Antibody variants against an ADP-ribosyl-(dinitrogen reductase) hydrolase

The target was ADP-ribosyl-(dinitrogen reductase) hydrolase from Betaproteobacteria: MLLNNIVIVPEIRHKLETKHQVREIEVHQCFLNRDGPYVEDTEEEHATDSGYPTEWFVAETDKGRLLKVFFVYENGNVYVKSAFDANEKSIALYEQERDAAG

The starting antibody Fv, numbered sequentially along each chain, was: VH: EVQLVQSGAEVKKPGSSVKVSCKASGGSVNNFILSWVRQAPGQGLEWMGGINPRFGMTNYAQKFQGRVTITADESTSTAYMELSSLRSEDTAVYYCARPNVKKLGGPPTTYSWGQGTLVTVSS VL: NFMLTQPHSVSESPGKTVTISCTRSSGSIDDFGIYWYQQRPGSAPTTVIYRGDKRPSGVPDRFSGSIDSSSNSASLTISGLKTEDEADYYCQSVDVTTFALVFGGGTKLTVL

Every structure and outcome here was predicted by computer, and none was tested in the laboratory.

The first mutant was heavy Val29Ile + light Thr97Asn. The valine had no lasting contact with the target, while the threonine, in CDR-L3, rested against target His28. Predicted affinity rose, and this became the best design so far. Light Asn97 only grazed target Leu3 and Asn4, but nearby light Phe99 now packed against that leucine. This may have helped, although neither mutation could be credited alone.

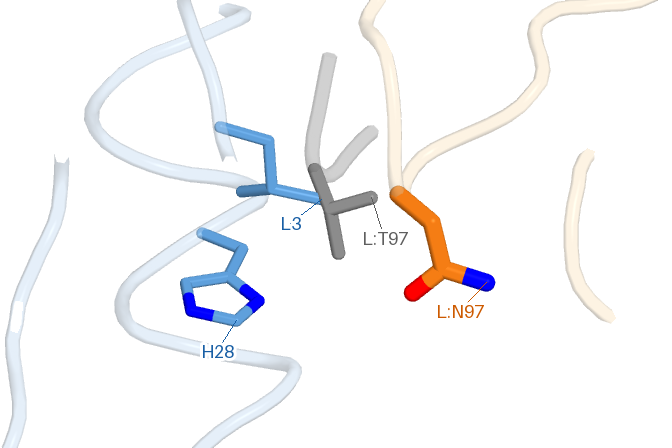
Light Thr97Asn near target Leu3 and His28, with the old side chain gray, the new one orange and target residues blue. The close-ups each come from a single predicted structure, whose polar contacts are dashed; some don't hold up in repeat predictions, and the text doesn't count them.

Next came heavy Asn52Arg + heavy Arg98Gln. The asparagine, in CDR-H2, hydrogen-bonded to target Arg34 and Tyr38, and the arginine, in CDR-H3, formed a salt bridge with target Asp35. The modelled interaction got weaker, so both were dropped. Heavy Arg52 bonded to the target backbone but put its positive charge beside target Arg34. The salt bridge vanished, as did backbone bonds from CDR-H1, suggesting a poorer charge match with this target loop.

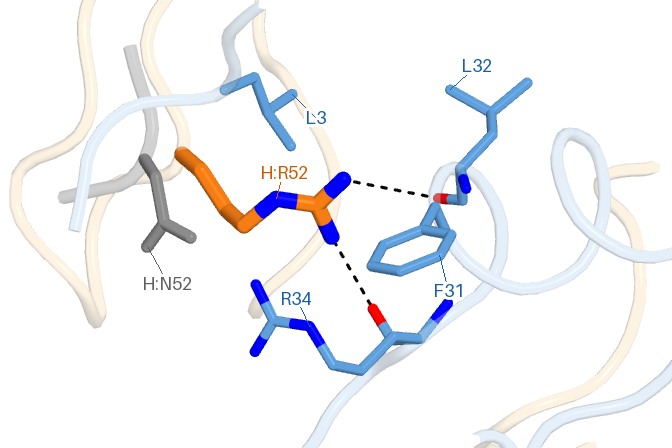
Heavy Asn52Arg near target Leu32 and Arg34, with the old binder laid onto the new pose.

In heavy Pro107Arg + light Asp53Asn, the CDR-H3 proline had lain against target Asp62, and the aspartate had no regular partner. Predicted binding was greatly reduced, and the pair was discarded. The model could not place the antibody reliably. One possibility was that the proline's rigid ring had helped shape the loop.

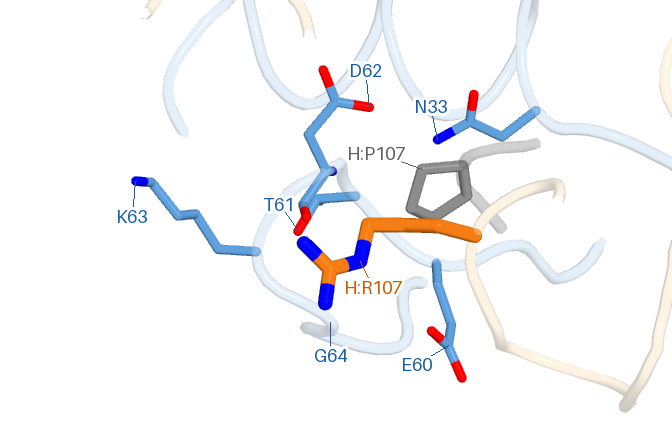
Heavy Pro107Arg laid onto the earlier design's pose, near target Glu60 and Asp62.

Heavy Met57Tyr + heavy Lys103Asp replaced a methionine touching target Leu2, Asn5, Tyr73 and Val78, and a lysine whose backbone bonded to target Arg98. This mutant badly underperformed in silico and was set aside. With no trustworthy pose, crowding by the stiff ring and the charge reversal both remained possible causes.

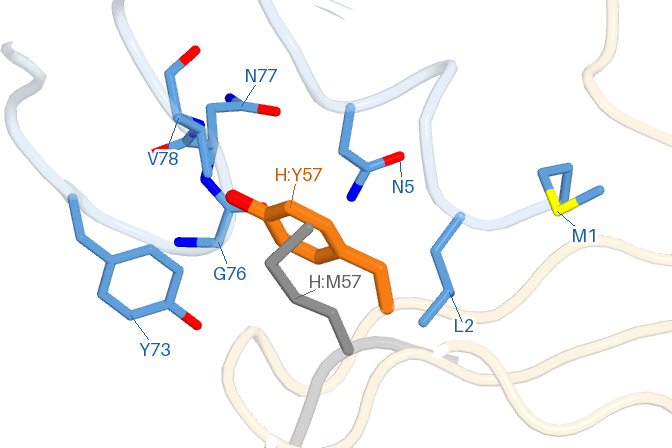
Heavy Met57Tyr among target Leu2, Asn5, Tyr73 and Val78.

Then came heavy Thr109Leu + light Val94Leu. The threonine made no persistent contact, and the CDR-L3 valine sat against target Leu32. Predicted affinity fell sharply, and neither mutation was kept. The binding geometry became uncertain. Perhaps leucine was too large at light 94, or too greasy at heavy 109.

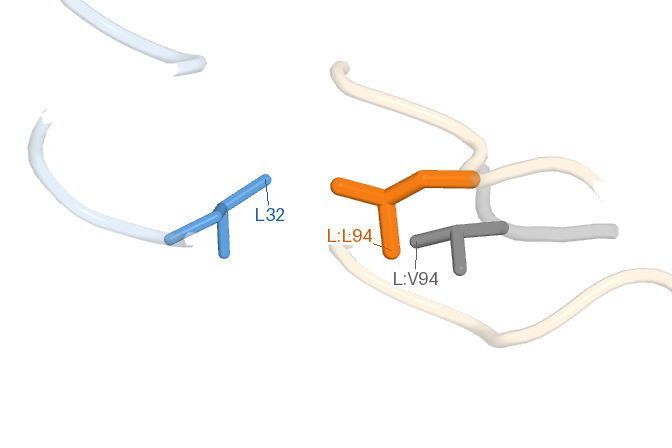
Light Val94Leu beside target Leu32.

The next mutant was heavy Phe32Trp + heavy Ile33Leu + light Phe32Gly + light Phe99Pro. The old heavy residues only skimmed the target, whereas light Phe32 packed against target Ile25, and light Phe99 against target Leu3, Phe31 and Leu32. By the model, it was far less likely to bind, and it was dropped. No dependable pose emerged. Taking aromatic rings from a hydrophobic patch was a plausible cause, though not an isolated one.

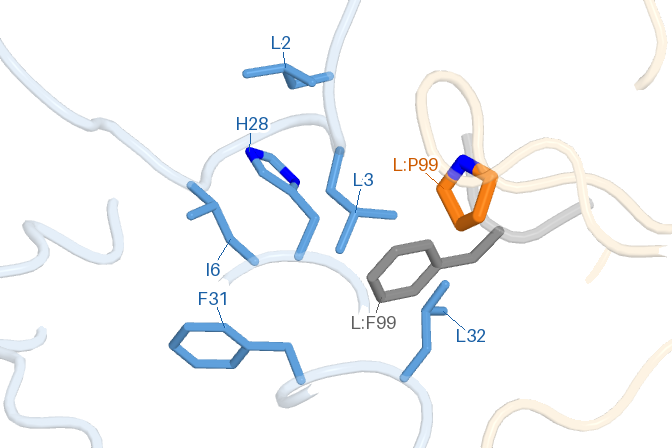
Light Phe99Pro with target Leu3, Phe31 and Leu32.

Heavy Thr58Ile + light Asn97Met changed a threonine that shared a backbone hydrogen bond with target Met1, and the asparagine brushing target Leu3 and Asn4. Predicted binding was reduced, so the best design so far stood. The antibody shifted, with light Met97 reaching target His28 and heavy Ile58 only grazing target Leu2 and Leu3. CDR-H1 lost its backbone bonds to target Arg34 and Gly36, which probably outweighed the contacts gained elsewhere.

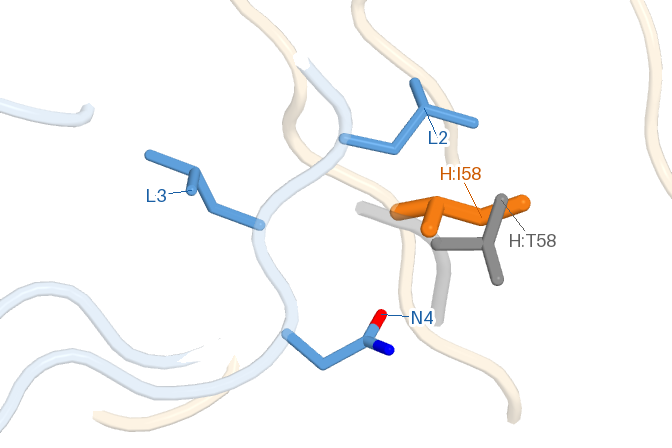
Heavy Thr58Ile near target Leu2, Leu3 and Asn4.

Heavy Phe32Tyr + heavy Thr58Arg + heavy Pro107Ala + light Asp31Gln followed. The threonine bonded to target Met1, the proline met target Asp62, and the other two made only glancing contacts. The modelled interaction got much weaker, and all four were discarded. The model gave no reliable placement. Both replacements of heavy Pro107 had now accompanied large losses, hinting at a structural role, but neither had been tried alone.

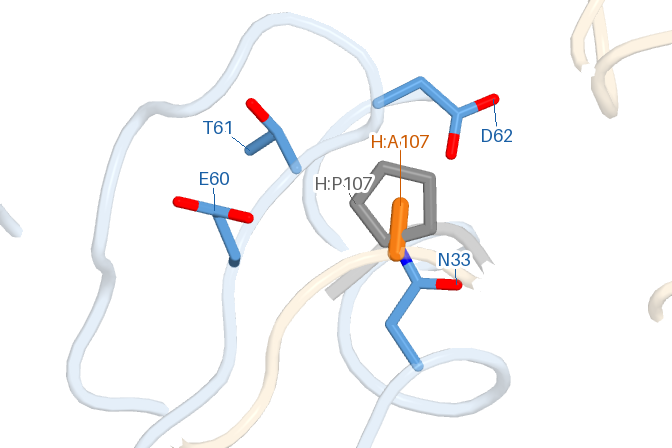
Heavy Pro107Ala near target Asn33, Glu60 and Asp62.

Heavy Asn100Leu + heavy Thr109Ser altered two CDR-H3 residues, neither in regular contact with the target. Predicted affinity rose greatly, making this the best design so far. The new residues also lacked lasting contacts, so they offered no direct explanation. Elsewhere, light Arg51 gained a salt bridge to target Glu60, and the backbone of light Gly33 bonded to target Asp62, which heavy Pro107 no longer packed against. The loop may have settled differently, letting the light chain engage these acidic residues.

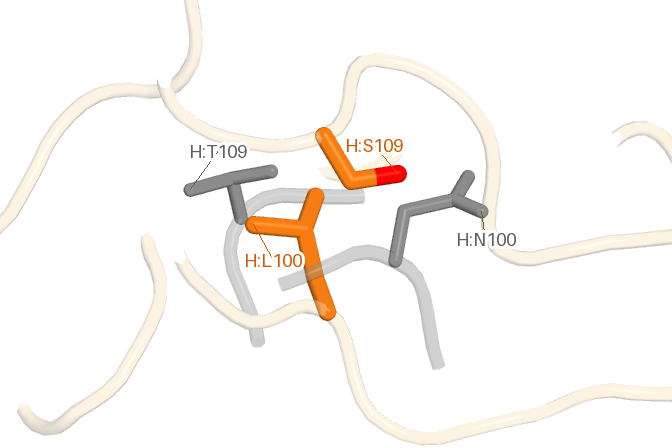
Heavy Asn100Leu + heavy Thr109Ser, with no target residue near enough to draw.

On that background came heavy Val101Gly + light Asn97Thr. The valine lay against target Asn33 and Asp35, and the asparagine just reached target Asn4. Predicted binding was essentially unchanged, and the pair was not adopted. Heavy Gly101 made a backbone bond to target Asp35, and its loop neighbours gained packing, possibly offsetting the missing side chain. Light Thr97 stayed as peripheral as the asparagine.

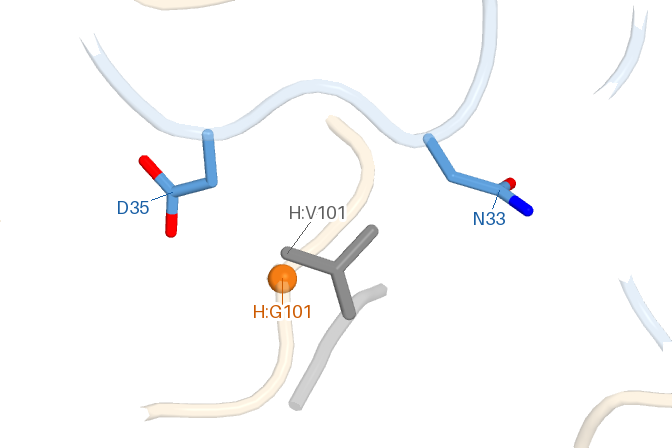
Heavy Val101Gly beside target Asn33 and Asp35.

In heavy Ile51Ala + heavy Pro99Trp, the isoleucine had brushed target Leu2 and the proline had rested on target Leu32. The mutant performed about equally in silico and was left behind. The alanine made no lasting contact, while the tryptophan packed against target Asn33, apparently trading one contact for another of similar worth.

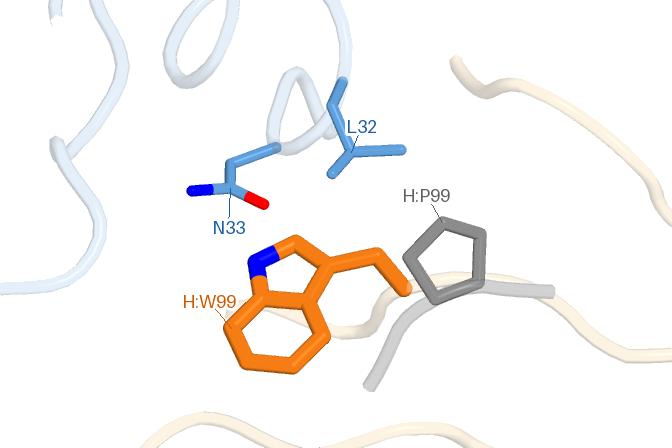
Heavy Pro99Trp beside target Leu32 and Asn33.

Next was heavy Ile33Pro + heavy Asn52Glu + heavy Met57Ile + heavy Pro108Asp. The isoleucine and methionine both touched target Leu2 and Leu3, and the methionine also met target Tyr73. The asparagine bonded to target Arg34 and Tyr38, and the proline had no steady partner. Predicted binding was improved, and all four entered the best design so far.

Heavy Glu52 kept the bond to target Tyr38 and formed a salt bridge with target Arg34. Heavy Pro33 settled against target Leu32 and Arg34, heavy Ile57 met target Asn5, and heavy Asp108 stayed unengaged. Heavy Ser109 also gained a bond to target Glu60. Charge pairing at heavy 52 was an attractive explanation, since arginine there had accompanied a loss, but no mutant isolated it.

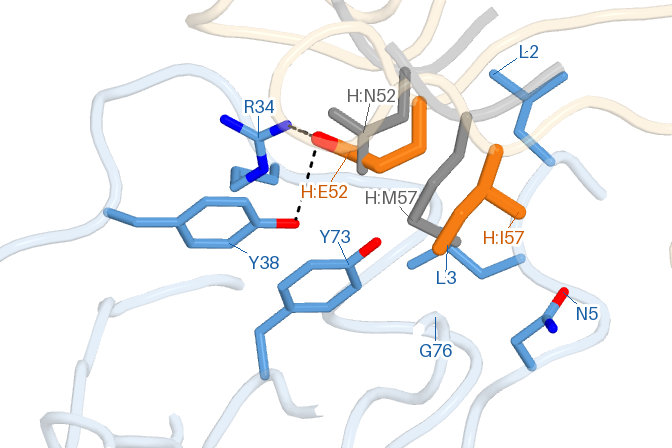
Heavy Met57Ile + heavy Asn52Glu with target Asn5, Arg34, Tyr38 and Tyr73.

Another mutant combined heavy Ser35Trp + heavy Asn59Gln + heavy Leu104Tyr + light Asp31Ile. The leucine nestled among target Val58, Leu66, Ile91, Tyr94 and Glu95. The asparagine touched target Leu2, the aspartate met target Ile25 and Gln29, and the serine had no regular contact. Predicted affinity hardly moved, so none was retained. Heavy Tyr104 occupied much the same pocket and bonded to the backbone of target Asp35 and Val58, while the light chain gained contacts with target Lys63. Losses, including the bond from heavy Gly105 to target Glu60, may have cancelled those gains.

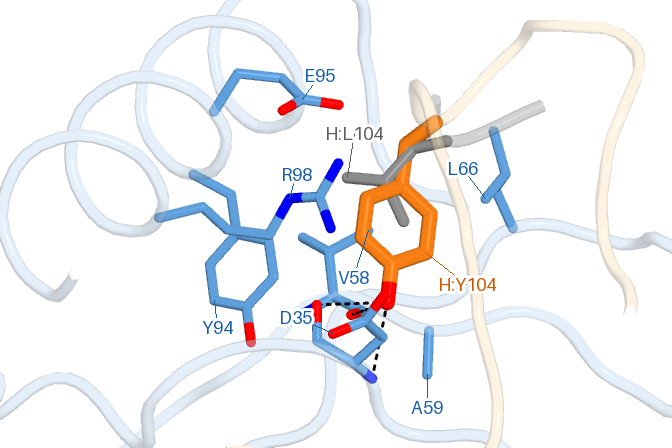
Heavy Leu104Tyr among target Asp35, Val58, Leu66 and Tyr94.

Heavy Arg54Leu + heavy Gly105Leu replaced an arginine that lay on target Tyr38 and paired with target Glu55, and a glycine whose backbone bonded to target Glu60. The modelled interaction became far weaker, and both were dropped. The leucines packed against target Tyr38 and Glu95 respectively, but both polar links were gone, along with the backbone bond from heavy Val101 to target Asp35. Hydrophobic contact seemed a poor substitute beside these acidic residues.

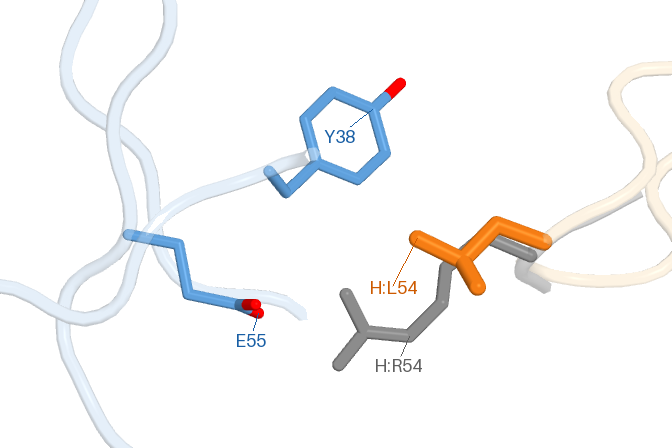
Heavy Arg54Leu with target Tyr38 and Glu55.

In heavy Ser35Gly + heavy Ser109Arg, the first serine had no steady partner and the second hydrogen-bonded to target Glu60. By the model, this mutant was about as likely to bind, and it was not carried forward. The glycine stayed out of contact, and the arginine formed a salt bridge with the same glutamate. The cost of ordering and desolvating a long charged side chain may have absorbed any benefit.

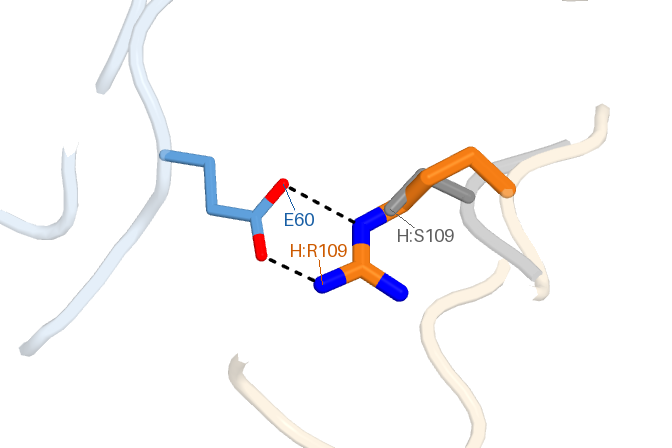
Heavy Ser109Arg beside target Glu60.

Heavy Ser109Asn + light Arg51Tyr changed that serine again, along with a CDR-L2 arginine that paired with target Glu60 and touched target Asp62. Predicted binding was about the same, leaving the best design so far in place. Both new residues hydrogen-bonded to target Glu60, and the tyrosine also bonded to target Asn33. Neutral donors thus appeared able to stand in for the salt bridge.

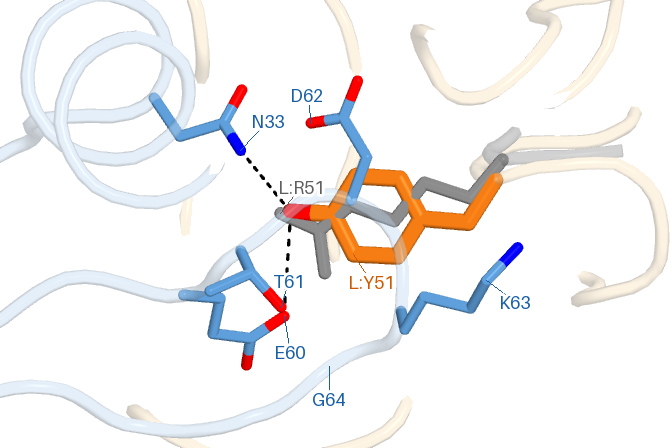
Light Arg51Tyr with target Asn33, Glu60, Asp62 and Gly64.

The best design overall carried heavy Val29Ile + Ile33Pro + Asn52Glu + Met57Ile + Asn100Leu + Pro108Asp + Thr109Ser, together with light Thr97Asn. It far outperformed the start in silico, and its interface was confidently predicted.

Its sequence was: VH: EVQLVQSGAEVKKPGSSVKVSCKASGGSINNFPLSWVRQAPGQGLEWMGGIEPRFGITNYAQKFQGRVTITADESTSTAYMELSSLRSEDTAVYYCARPLVKKLGGPDSTYSWGQGTLVTVSS VL: NFMLTQPHSVSESPGKTVTISCTRSSGSIDDFGIYWYQQRPGSAPTTVIYRGDKRPSGVPDRFSGSIDSSSNSASLTISGLKTEDEADYYCQSVDVNTFALVFGGGTKLTVL

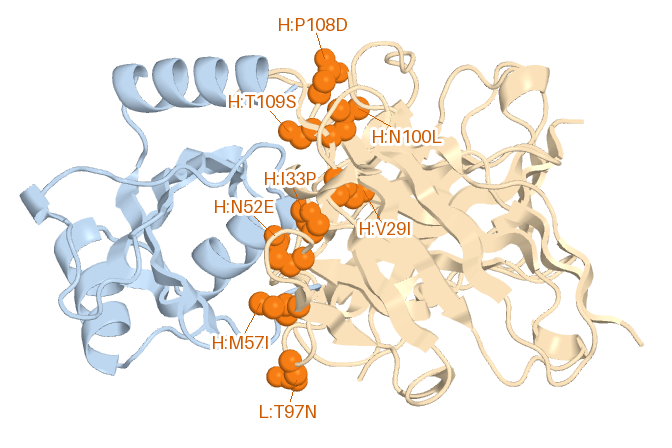
The whole final complex, with the target pale blue, the binder pale orange and side chains that differ from the start as orange spheres.

The predictions favored a binder that matched the charges in and around the target's Arg34 to Tyr38 loop. That meant glutamate at heavy 52 for target Arg34, and arginines at heavy 54 and 98 for target Glu55 and Asp35, supported by backbone bonds from CDR-H1. Target Glu60 accepted either neutral or positive hydrogen-bond donors at heavy 109 and light 51.

Hydrophobic side chains carried much of the remaining modelled interface. Heavy Phe55 lay against target Tyr38, Phe71 and Tyr73, and light Phe32, Val96 and Phe99 covered the target helix bearing Ile25 and Leu32. Leucine or tyrosine at heavy 104 filled the pocket by target Leu66. The largest predicted gain, however, came from heavy Leu100 and Ser109 together, apparently by an indirect route.

Because mutations always came in groups, the cautions were tentative. The predictions favored avoiding positive charge at heavy 52, a bulky ring at heavy 57, and the loss of the heavy-chain salt bridges or light-chain phenylalanines. They also favored leaving heavy Gly105 and Pro107 in place, where they probably helped CDR-H3 keep its shape.